Shaping a nanobody against a Fis family transcriptional regulator

An asparagine on a helix of the target, a Fis family transcriptional regulator from Gammaproteobacteria, hydrogen-bonds to the backbone of the starting nanobody. Beside it lies a nonpolar patch of isoleucines and alanines. All structures here are computed, and every effect on binding is a prediction drawn from them, not a measurement.

Target sequence: MKKTHKKIDNQLRQALTNACEEIKDNIEEFAWLTHQVNFEQFPQSLRVSCYFSNSSSLLDATNSGTCAAIGQIIKVHLSKIAITKFDDSKQITFNSED

Starting nanobody: EVQLVESGGGLVQPGGSLRLSCAASGRTFSISNMAWFRQAPGQEREFVAGILWKGGLTLYADSVRGRFTNSRDNSKNTLYLQMNSLRAEDTAVYYCAADVGGRGLFNTKPGEYDYWGQGTLVTVSS

Predicted structure:
Amino acid sequence: MKKTHKKIDNQLRQALTNACEEIKDNIEEFAWLTHQVNFEQFPQSLRVSCYFSNSSSLLDATNSGTCAAIGQIIKVHLSKIAITKFDDSKQITFNSED
Amino acid sequence: EVQLVESGGGLVQPGGSLRLSCAASGRTFSISNMAWFRQAPGQEREFVAGILWKGGLTLYADSVRGRFTNSRDNSKNTLYLQMNSLRAEDTAVYYCAADVGGRGLFNTKPGEYDYWGQGTLVTVSS
Repeated sequence: MKKTHKKIDNQLRQALTNACEEIKDNIEEFAWLTHQVNFEQFPQSLRVSCYFSNSSSLLDATNSGTCAAIGQIIKVHLSKIAITKFDDSKQITFNSED
Repeated sequence: EVQLVESGGGLVQPGGSLRLSCAASGRTFSISNMAWFRQAPGQEREFVAGILWKGGLTLYADSVRGRFTNSRDNSKNTLYLQMNSLRAEDTAVYYCAADVGGRGLFNTKPGEYDYWGQGTLVTVSS
């Protein structure tokens, strides 16, 4: 991995950790998130996977508009590290652990 | 046991600004998820903005995001909606609503709120 890709990856990890902490402070049953990226096609290749503890909480969050709020949090944190071309409607998936 | 009173509505030109307030009586404001809804004539109540009591996270309807700011002051038991860049389609009666002790989830459906104010009219007209 090139030094510039390592720097961007470190920034991504920290921004998404900060986003995860904000989400967990507010959102019932949110468990964790992770990301995948191919730096040769960045930022369009960035995928964020969000997890709720169970499928009923995921359904509630989807139907209530809570997943949309999570997407906005993630987008704001990514913008702080100059990632402004992140499409939260296409680059985030919401899942359950069960 | 919670009474909500909206204020700050009025007539304003397109592009103008208004600030709505929702004053709450009672001790449960600080543990209430709060929301603003609006209702234009002949329409159902439409979600505008929500704020969770735990952590203060906000959600906006797409039609108002970037123009409206929802905030709360627990020391004054008051919810605020700052409305900027107003458009004719923002004309409606605006209601605040409370879900006392609500889960850490937003609710965009009016039937999920226990308490409602009587509303304040906002008219955006040239």

Numbering is sequential along each chain and follows no antibody scheme. In the binder's CDR2 loop, the backbones of Gly56 and Leu57 bond to that asparagine, target Asn26, while binder Leu52 rests against it and Leu59 covers target Gly65, Ala68 and Ala69. In CDR3, Arg103 forms salt bridges with target Glu28 and Asp60, and binder Leu105 and Phe106 meet target Thr66. Every change is made in the binder, starting from the parent sequence, the best design so far.

1. What does Asn107→Ser do in CDR3? Result: The design ranks worse, and the parent sequence stays. Asn107 only brushes target Ser64, and the serine version cannot be placed reliably on the target. So faint a contact does not explain the loss.

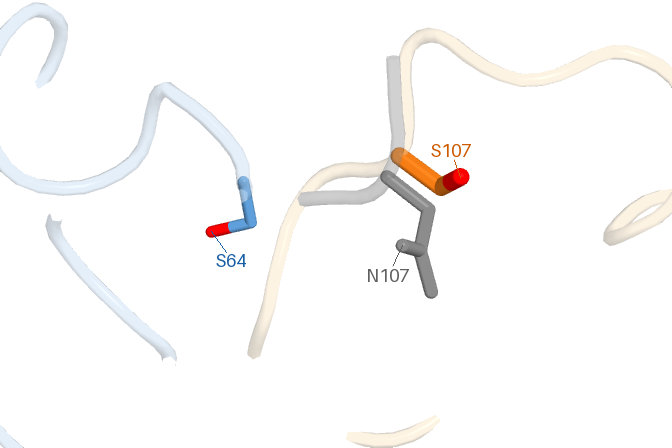
Asn107→Ser near target Ser64, with the old side chain gray, the new one orange and the target's residues blue. Only one of the repeated predictions is pictured each time, with dashes for its possible hydrogen bonds; the discussion ignores those that don't recur across predictions.

2. How does Leu105→Met fare in the same loop? Result: Predicted affinity is higher, and this becomes the parent sequence. Leucine touches target Ala61 and Thr66; methionine keeps both and also reaches Ser57 and Asp60. Its longer, unbranched side chain probably follows the helix surface more closely.

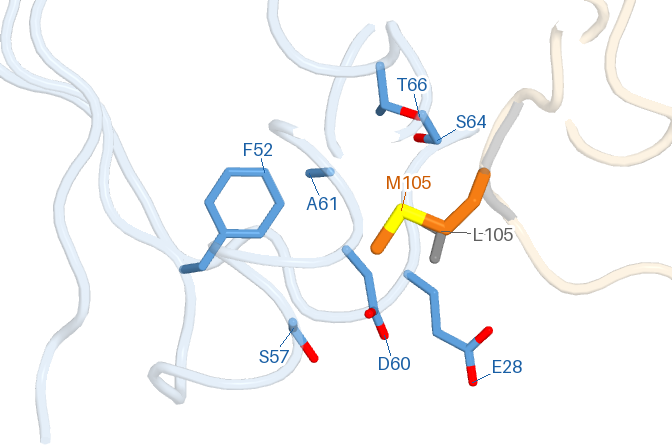
Leu105→Met among target Ser57, Asp60, Ala61 and Thr66.

3. What follows from Met105→Leu + Gly111→Glu, both in CDR3? Result: This is a poorer predicted binder and is set aside. Gly111 has no lasting target contact, whereas Met105 lies along target Ser57, Asp60 and Ala61. The variant's position is uncertain, but giving up methionine's reach is a plausible cost.

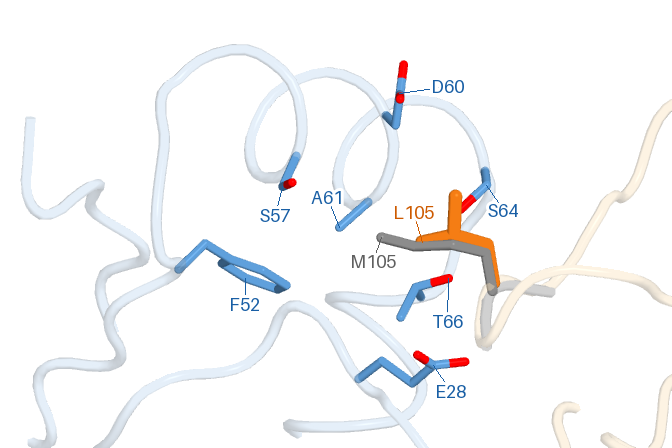
Met105→Leu beside target Ser57, Asp60, Ala61 and Thr66.

4. What happens in CDR2 with Leu57→Met + Thr58→Ser? Result: The pair is predicted to strengthen binding, and both changes carry forward. Met57 keeps leucine's backbone bond to target Asn26 and its contacts with Asn26, Ile27 and Ile73, and adds Ala69 and Ile70. Binder residue 58 stays marginal, and Gly104 loses a backbone bond to target Glu28. Fuller coverage of the nonpolar patch may explain the gain, though neither change is tested alone.

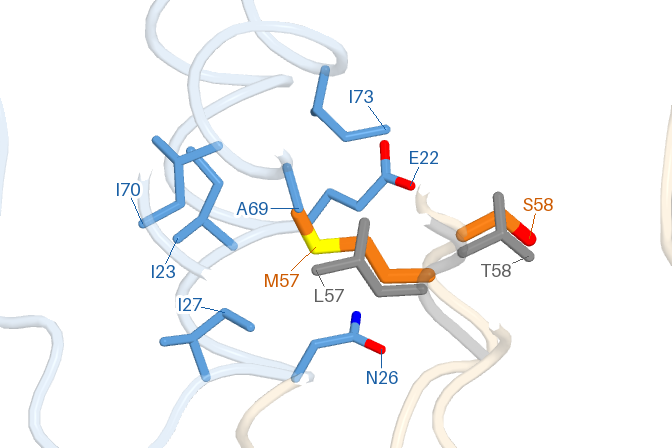
Leu57→Met + Thr58→Ser with target Asn26, Ile27, Ala69, Ile70 and Ile73.

5. Where does Phe106→Tyr + Asn107→Met rank? Result: It ranks far worse and is dropped. In the parent sequence, Phe106 lies against target Ile27, Thr66 and Ala69, with backbone bonds to Ser64 and Thr66, while binder Asn107 is peripheral. No dependable complex emerges. Tyrosine's hydroxyl may be awkward to bury, but the methionine could also be responsible.

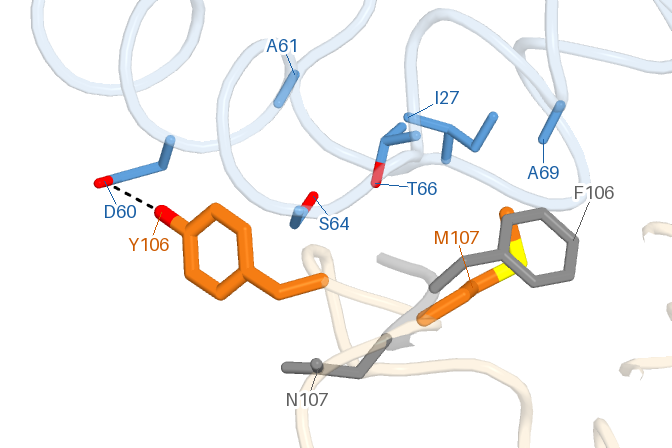
Phe106→Tyr + Asn107→Met near target Ile27, Ser64, Thr66 and Ala69.

6. How does CDR2 respond to Gly55→Tyr + Leu59→Ile? Result: Predicted affinity is much lower, so neither is kept. Gly55 has a backbone bond to target Asn26, and binder Leu59 covers target Gly65, Ala68 and Ala69. The variant has no clear placement. Losing glycine may strain the turn, or isoleucine's branching near the backbone may fit those small residues poorly.

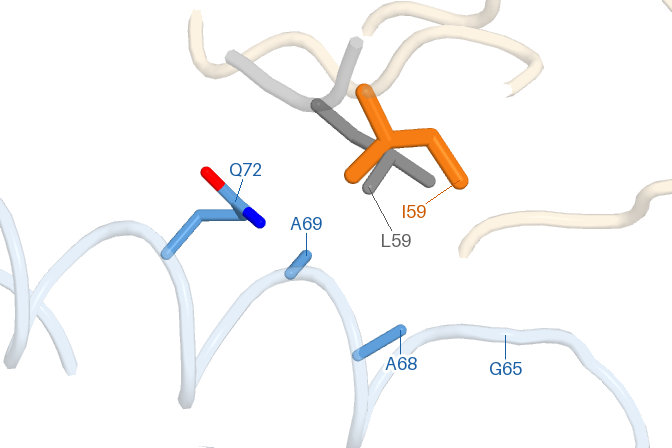
Leu59→Ile opposite target Gly65, Ala68, Ala69 and Gln72.

7. What is the effect of Met57→Leu + Met105→Leu? Result: The design is a much poorer predicted binder, and both methionines stay. Leu57 falls short of target Ala69 and Ile70. Binder Leu105 touches target Ala61 and Thr66 but misses Ser57 and Asp60. Binder Gly55 and Gly56 also lose their backbone bonds to target Asn26, suggesting that shorter side chains loosen the wider fit.

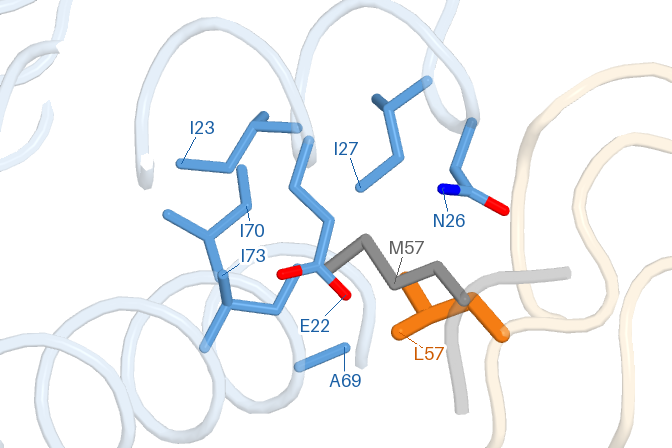
Met57→Leu with target Asn26, Ile27, Ala69, Ile70 and Ile73.

8. What comes of Leu52→Phe + Phe106→Ile, which adds a ring to CDR2 and removes one from CDR3? Result: The design ranks better and becomes the parent sequence. Phe52 touches target Ile27 as well as Asn26. Binder Ile106 gives up target Ile27, Ala69 and the bond to Ser64, but keeps Thr66 and settles against Gly65 with a backbone-to-backbone hydrogen bond. The changes may be complementary, one ring taking over target Ile27 from the other. The gain comes despite lost contacts from binder Gly55, Met57 and Arg103 to target Asn26, Ile70 and Glu28, respectively.

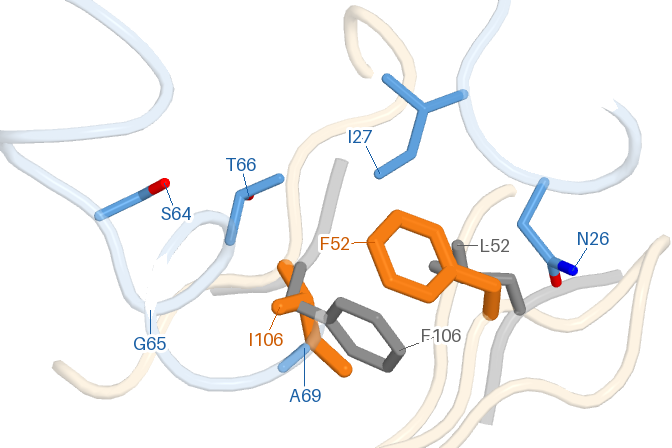
Leu52→Phe + Phe106→Ile around target Asn26, Ile27, Gly65 and Thr66.

9. How does Ser58→Arg + Leu59→Ile compare? Result: It is predicted to weaken binding greatly and is discarded. Ser58 only skims target Ala69 and Gln72, while binder Leu59 sits against that same helix. The variant finds no convincing position. Isoleucine at 59 has now appeared in two large losses, which casts suspicion on it without clearing the bulky arginine.

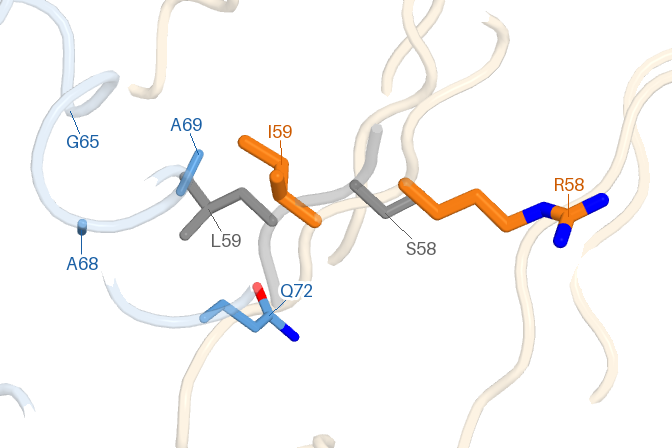
Ser58→Arg + Leu59→Ile beside target Gly65, Ala68, Ala69 and Gln72.

10. What about Phe52→Trp + Met57→Glu? Result: The pair ranks far worse, leaving the parent sequence in place. Phe52 meets target Asn26 and Ile27, and binder Met57 now nestles among target Ile23, Ile27, Ala69 and Ile73. The new complex is uncertain, but burying a charge there would probably be costly, and tryptophan may be too large.

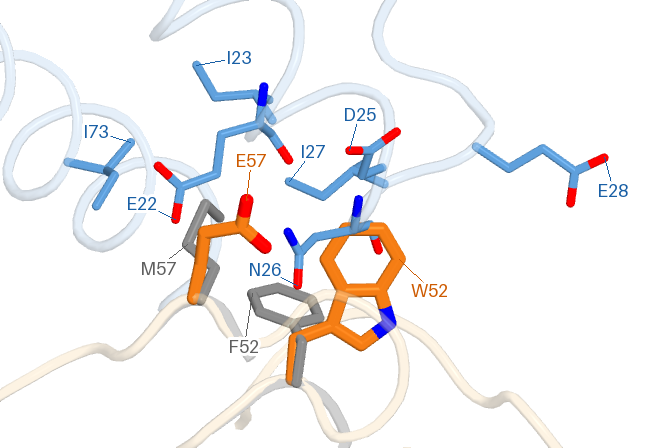
Phe52→Trp + Met57→Glu laid onto the parent's pose, near target Ile23, Asn26, Ile27 and Ile73.

11. What does Gly111→Glu do alone? Result: Predicted affinity is about the same, and the parent sequence keeps glycine. Neither residue makes a persistent target contact. This suggests that the loss in design 3 comes mainly from Met105→Leu.

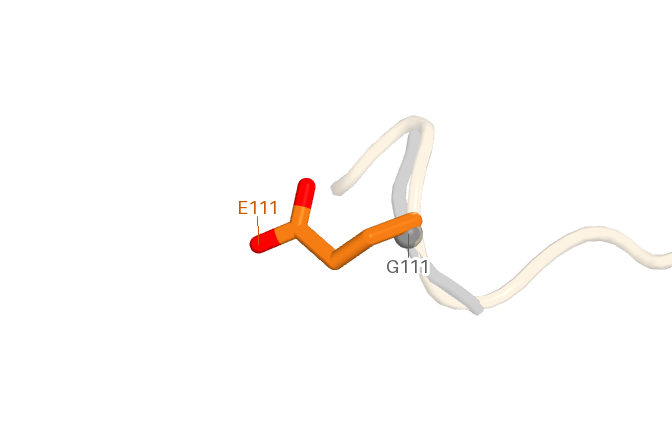
Gly111→Glu, with no target residue close enough to be drawn.

12. How does Gly56→Leu play out in CDR2? Result: Predicted affinity is far lower, so glycine stays. Its backbone bonds to target Asn26, and with leucine the binder has no well-defined position. The turn may need a backbone shape, or a close approach, that a bulky side chain prevents.

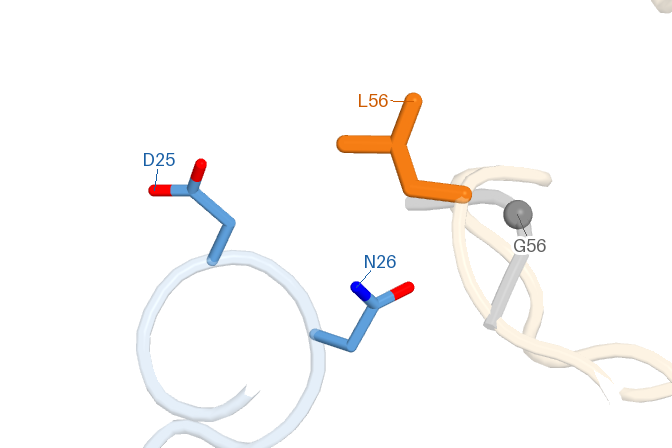
Gly56→Leu next to target Asp25 and Asn26.

13. What happens in CDR3 with Ile106→Val + Asn107→Ser? Result: This much poorer predicted binder is not kept. Val106 retains the backbone bond to target Gly65 and gains one to Ser64, but loses the bond to Thr66 and the snug fit against Gly65 and Thr66. Binder Ser107 makes only glancing contact. Elsewhere, binder Phe52 gains target Thr66, and binder Met57 loses target Ala69. Looser packing may matter, though Asn107→Ser is also unfavorable alone in design 1.

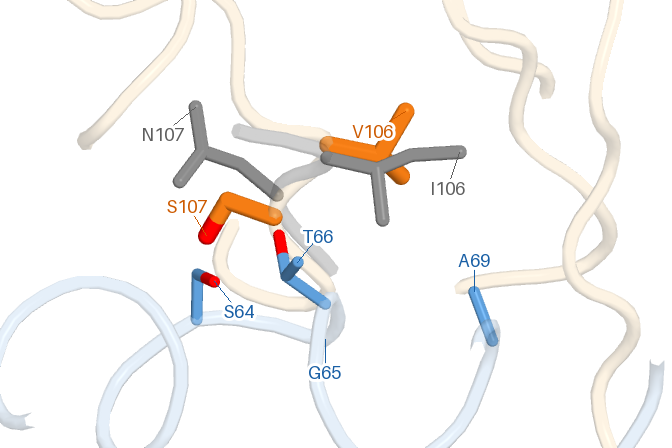
Ile106→Val + Asn107→Ser with target Ser64, Gly65, Thr66 and Ala69.

14. Where does Phe52→Tyr + Gly104→Asp lead? Result: The design ranks far worse and is set aside. Tyr52 trades packing against target Asn26 and Ile27 for a hydrogen bond to Thr66. Binder residue 104 shifts its light touch from target Ile27 to Thr66, and binder Met105 loses target Ala61 and Thr66. The new polar groups seem to disturb more than the bond repays.

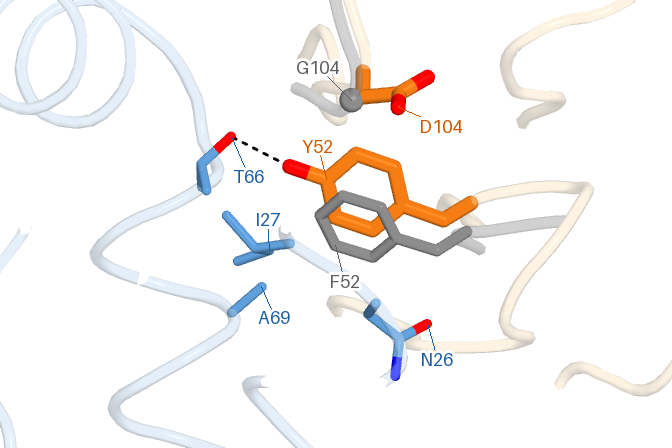
Phe52→Tyr + Gly104→Asp near target Asn26, Ile27, Thr66 and Ala69.

15. How does Met57→Leu + Met105→Leu fare on the present parent sequence? Result: It is again predicted to weaken binding sharply, and the methionines remain. Met57 spans the target's isoleucine patch, and binder Met105 stretches from target Ser57 to Thr66. The leucine version gives no trustworthy complex this time, but shorter reach is still a likely cause.

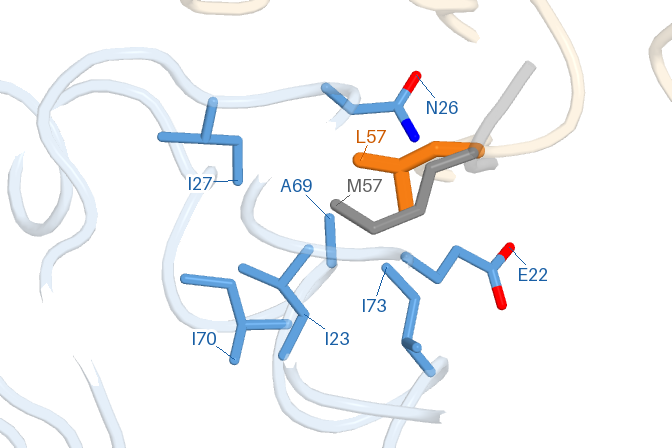
Met57→Leu among target Ile23, Asn26, Ile27, Ala69 and Ile73.

16. What does Phe52→Thr + Gly56→Trp bring? Result: Predicted affinity is much lower, and both changes are dropped. They remove the ring lying on target Asn26 and Ile27 and add bulk where the binder's backbone bonds to that asparagine. The variant's placement is unresolved; design 12 suggests that losing Gly56 could be enough.

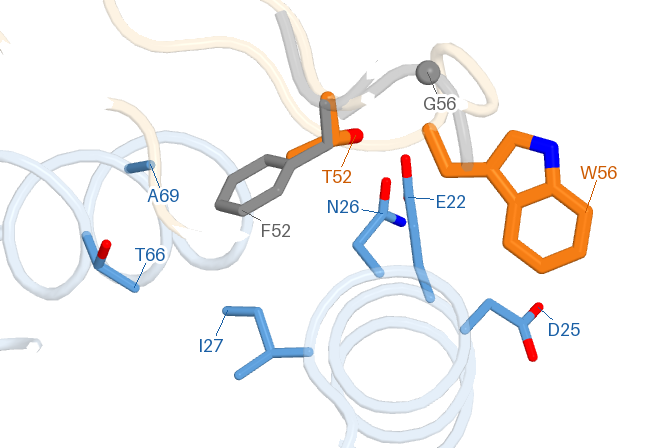
Phe52→Thr + Gly56→Trp laid onto the parent's pose, by target Asp25, Asn26 and Ile27.

17. How does Phe52→Leu + Gly55→Ser rank? Result: It ranks far worse, and the parent sequence stands. Phe52 covers target Asn26 and Ile27, while binder Gly55 just grazes target Asp25 and Asn26. No reliable arrangement is found for the variant. Earlier parents accommodate Leu52, so the turn may depend on Gly55, although leucine could cost more now that Phe106 is gone.

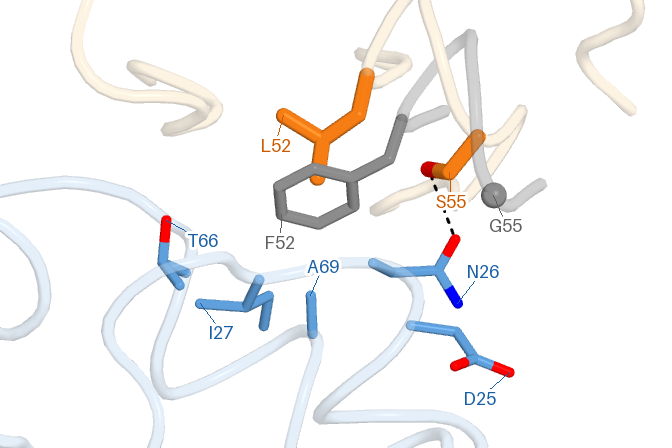
Phe52→Leu + Gly55→Ser with target Asp25, Asn26, Ile27 and Thr66.

18. What follows from Lys54→Arg + Asn107→Gly, in CDR2 and CDR3? Result: This is a better predicted binder and becomes the parent sequence. Neither residue at 54 holds a target contact, and Gly107 gives up asparagine's faint touch on target Ser64. The contacts do not explain the gain. Glycine might relax the loop beside binder Ile106, but neither change is isolated.

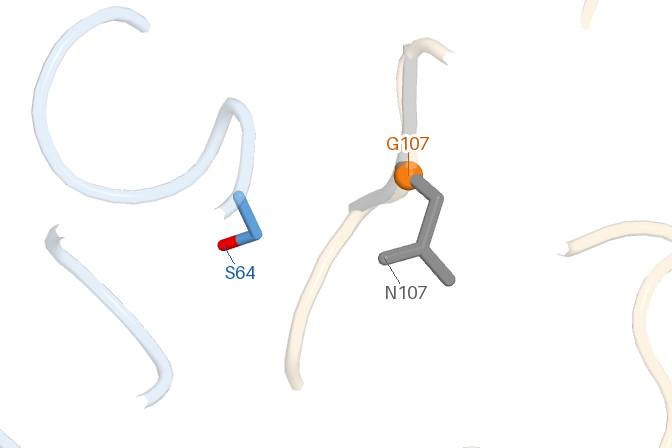
Asn107→Gly near target Ser64.

19. What is the effect of Gly55→Asp + Ser58→Asp in CDR2? Result: Predicted affinity is far lower, and neither is kept. Gly55 lightly touches target Asp25 and Asn26, and binder Ser58 skims target Ala69 and Gln72. The variant cannot be positioned with confidence. Repulsion from target Asp25 or a distorted turn could contribute.

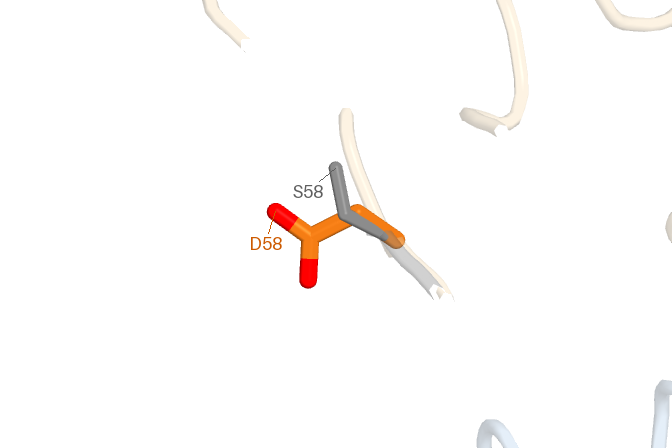
Ser58→Asp laid onto the parent's pose, with no target residue close enough to be drawn.

The best overall is design 18, which ranks far better than the start and has a confidently predicted interface. It carries Leu52→Phe + Lys54→Arg + Leu57→Met + Thr58→Ser + Leu105→Met + Phe106→Ile + Asn107→Gly.

Final nanobody: EVQLVESGGGLVQPGGSLRLSCAASGRTFSISNMAWFRQAPGQEREFVAGIFWRGGMSLYADSVRGRFTNSRDNSKNTLYLQMNSLRAEDTAVYYCAADVGGRGMIGTKPGEYDYWGQGTLVTVSS

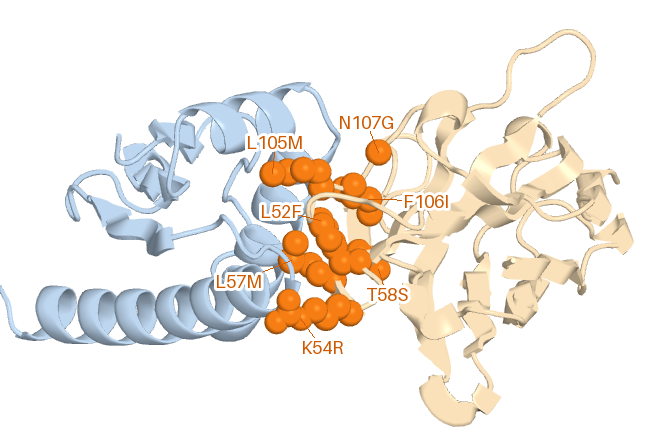
The whole final complex, with the target pale blue, the binder pale orange and the side chains that differ from the start as orange spheres.

For this target, the predictions favor long, flexible, nonpolar side chains at binder positions 57 and 105. Methionine at 57 covers target Ile23, Ile27, Ala69 and Ile73, and methionine at 105 lies along target Ser57, Asp60, Ala61 and Thr66. They also favor binder Phe52 paired with Ile106, the ring against target Asn26 and Ile27 and the isoleucine's backbone bonded to target Gly65 and Thr66. Binder Leu59 covers the small residues of the neighboring helix, while the backbones of Gly56 and Met57 hold target Asn26.

Polar contacts complete the modeled interface, though no design tests them. Binder Arg103 forms a salt bridge with target Asp60, and the backbone of framework Tyr60 bonds to target Gln72. Framework Arg65 pairs with target Asp88 despite the like charge of target Lys75 nearby.

The predictions argue against bulk at binder position 56, serine at 107 and a return to leucines at 57 and 105. On the evidence of paired changes only, they also disfavor replacing Gly55, adding charge at 57, 58 or 104, and using isoleucine at 59, tyrosine or valine at 106, or tyrosine, tryptophan or threonine at 52. Overall, they favor keeping the glycine turn of CDR2 intact and extending close nonpolar packing around it.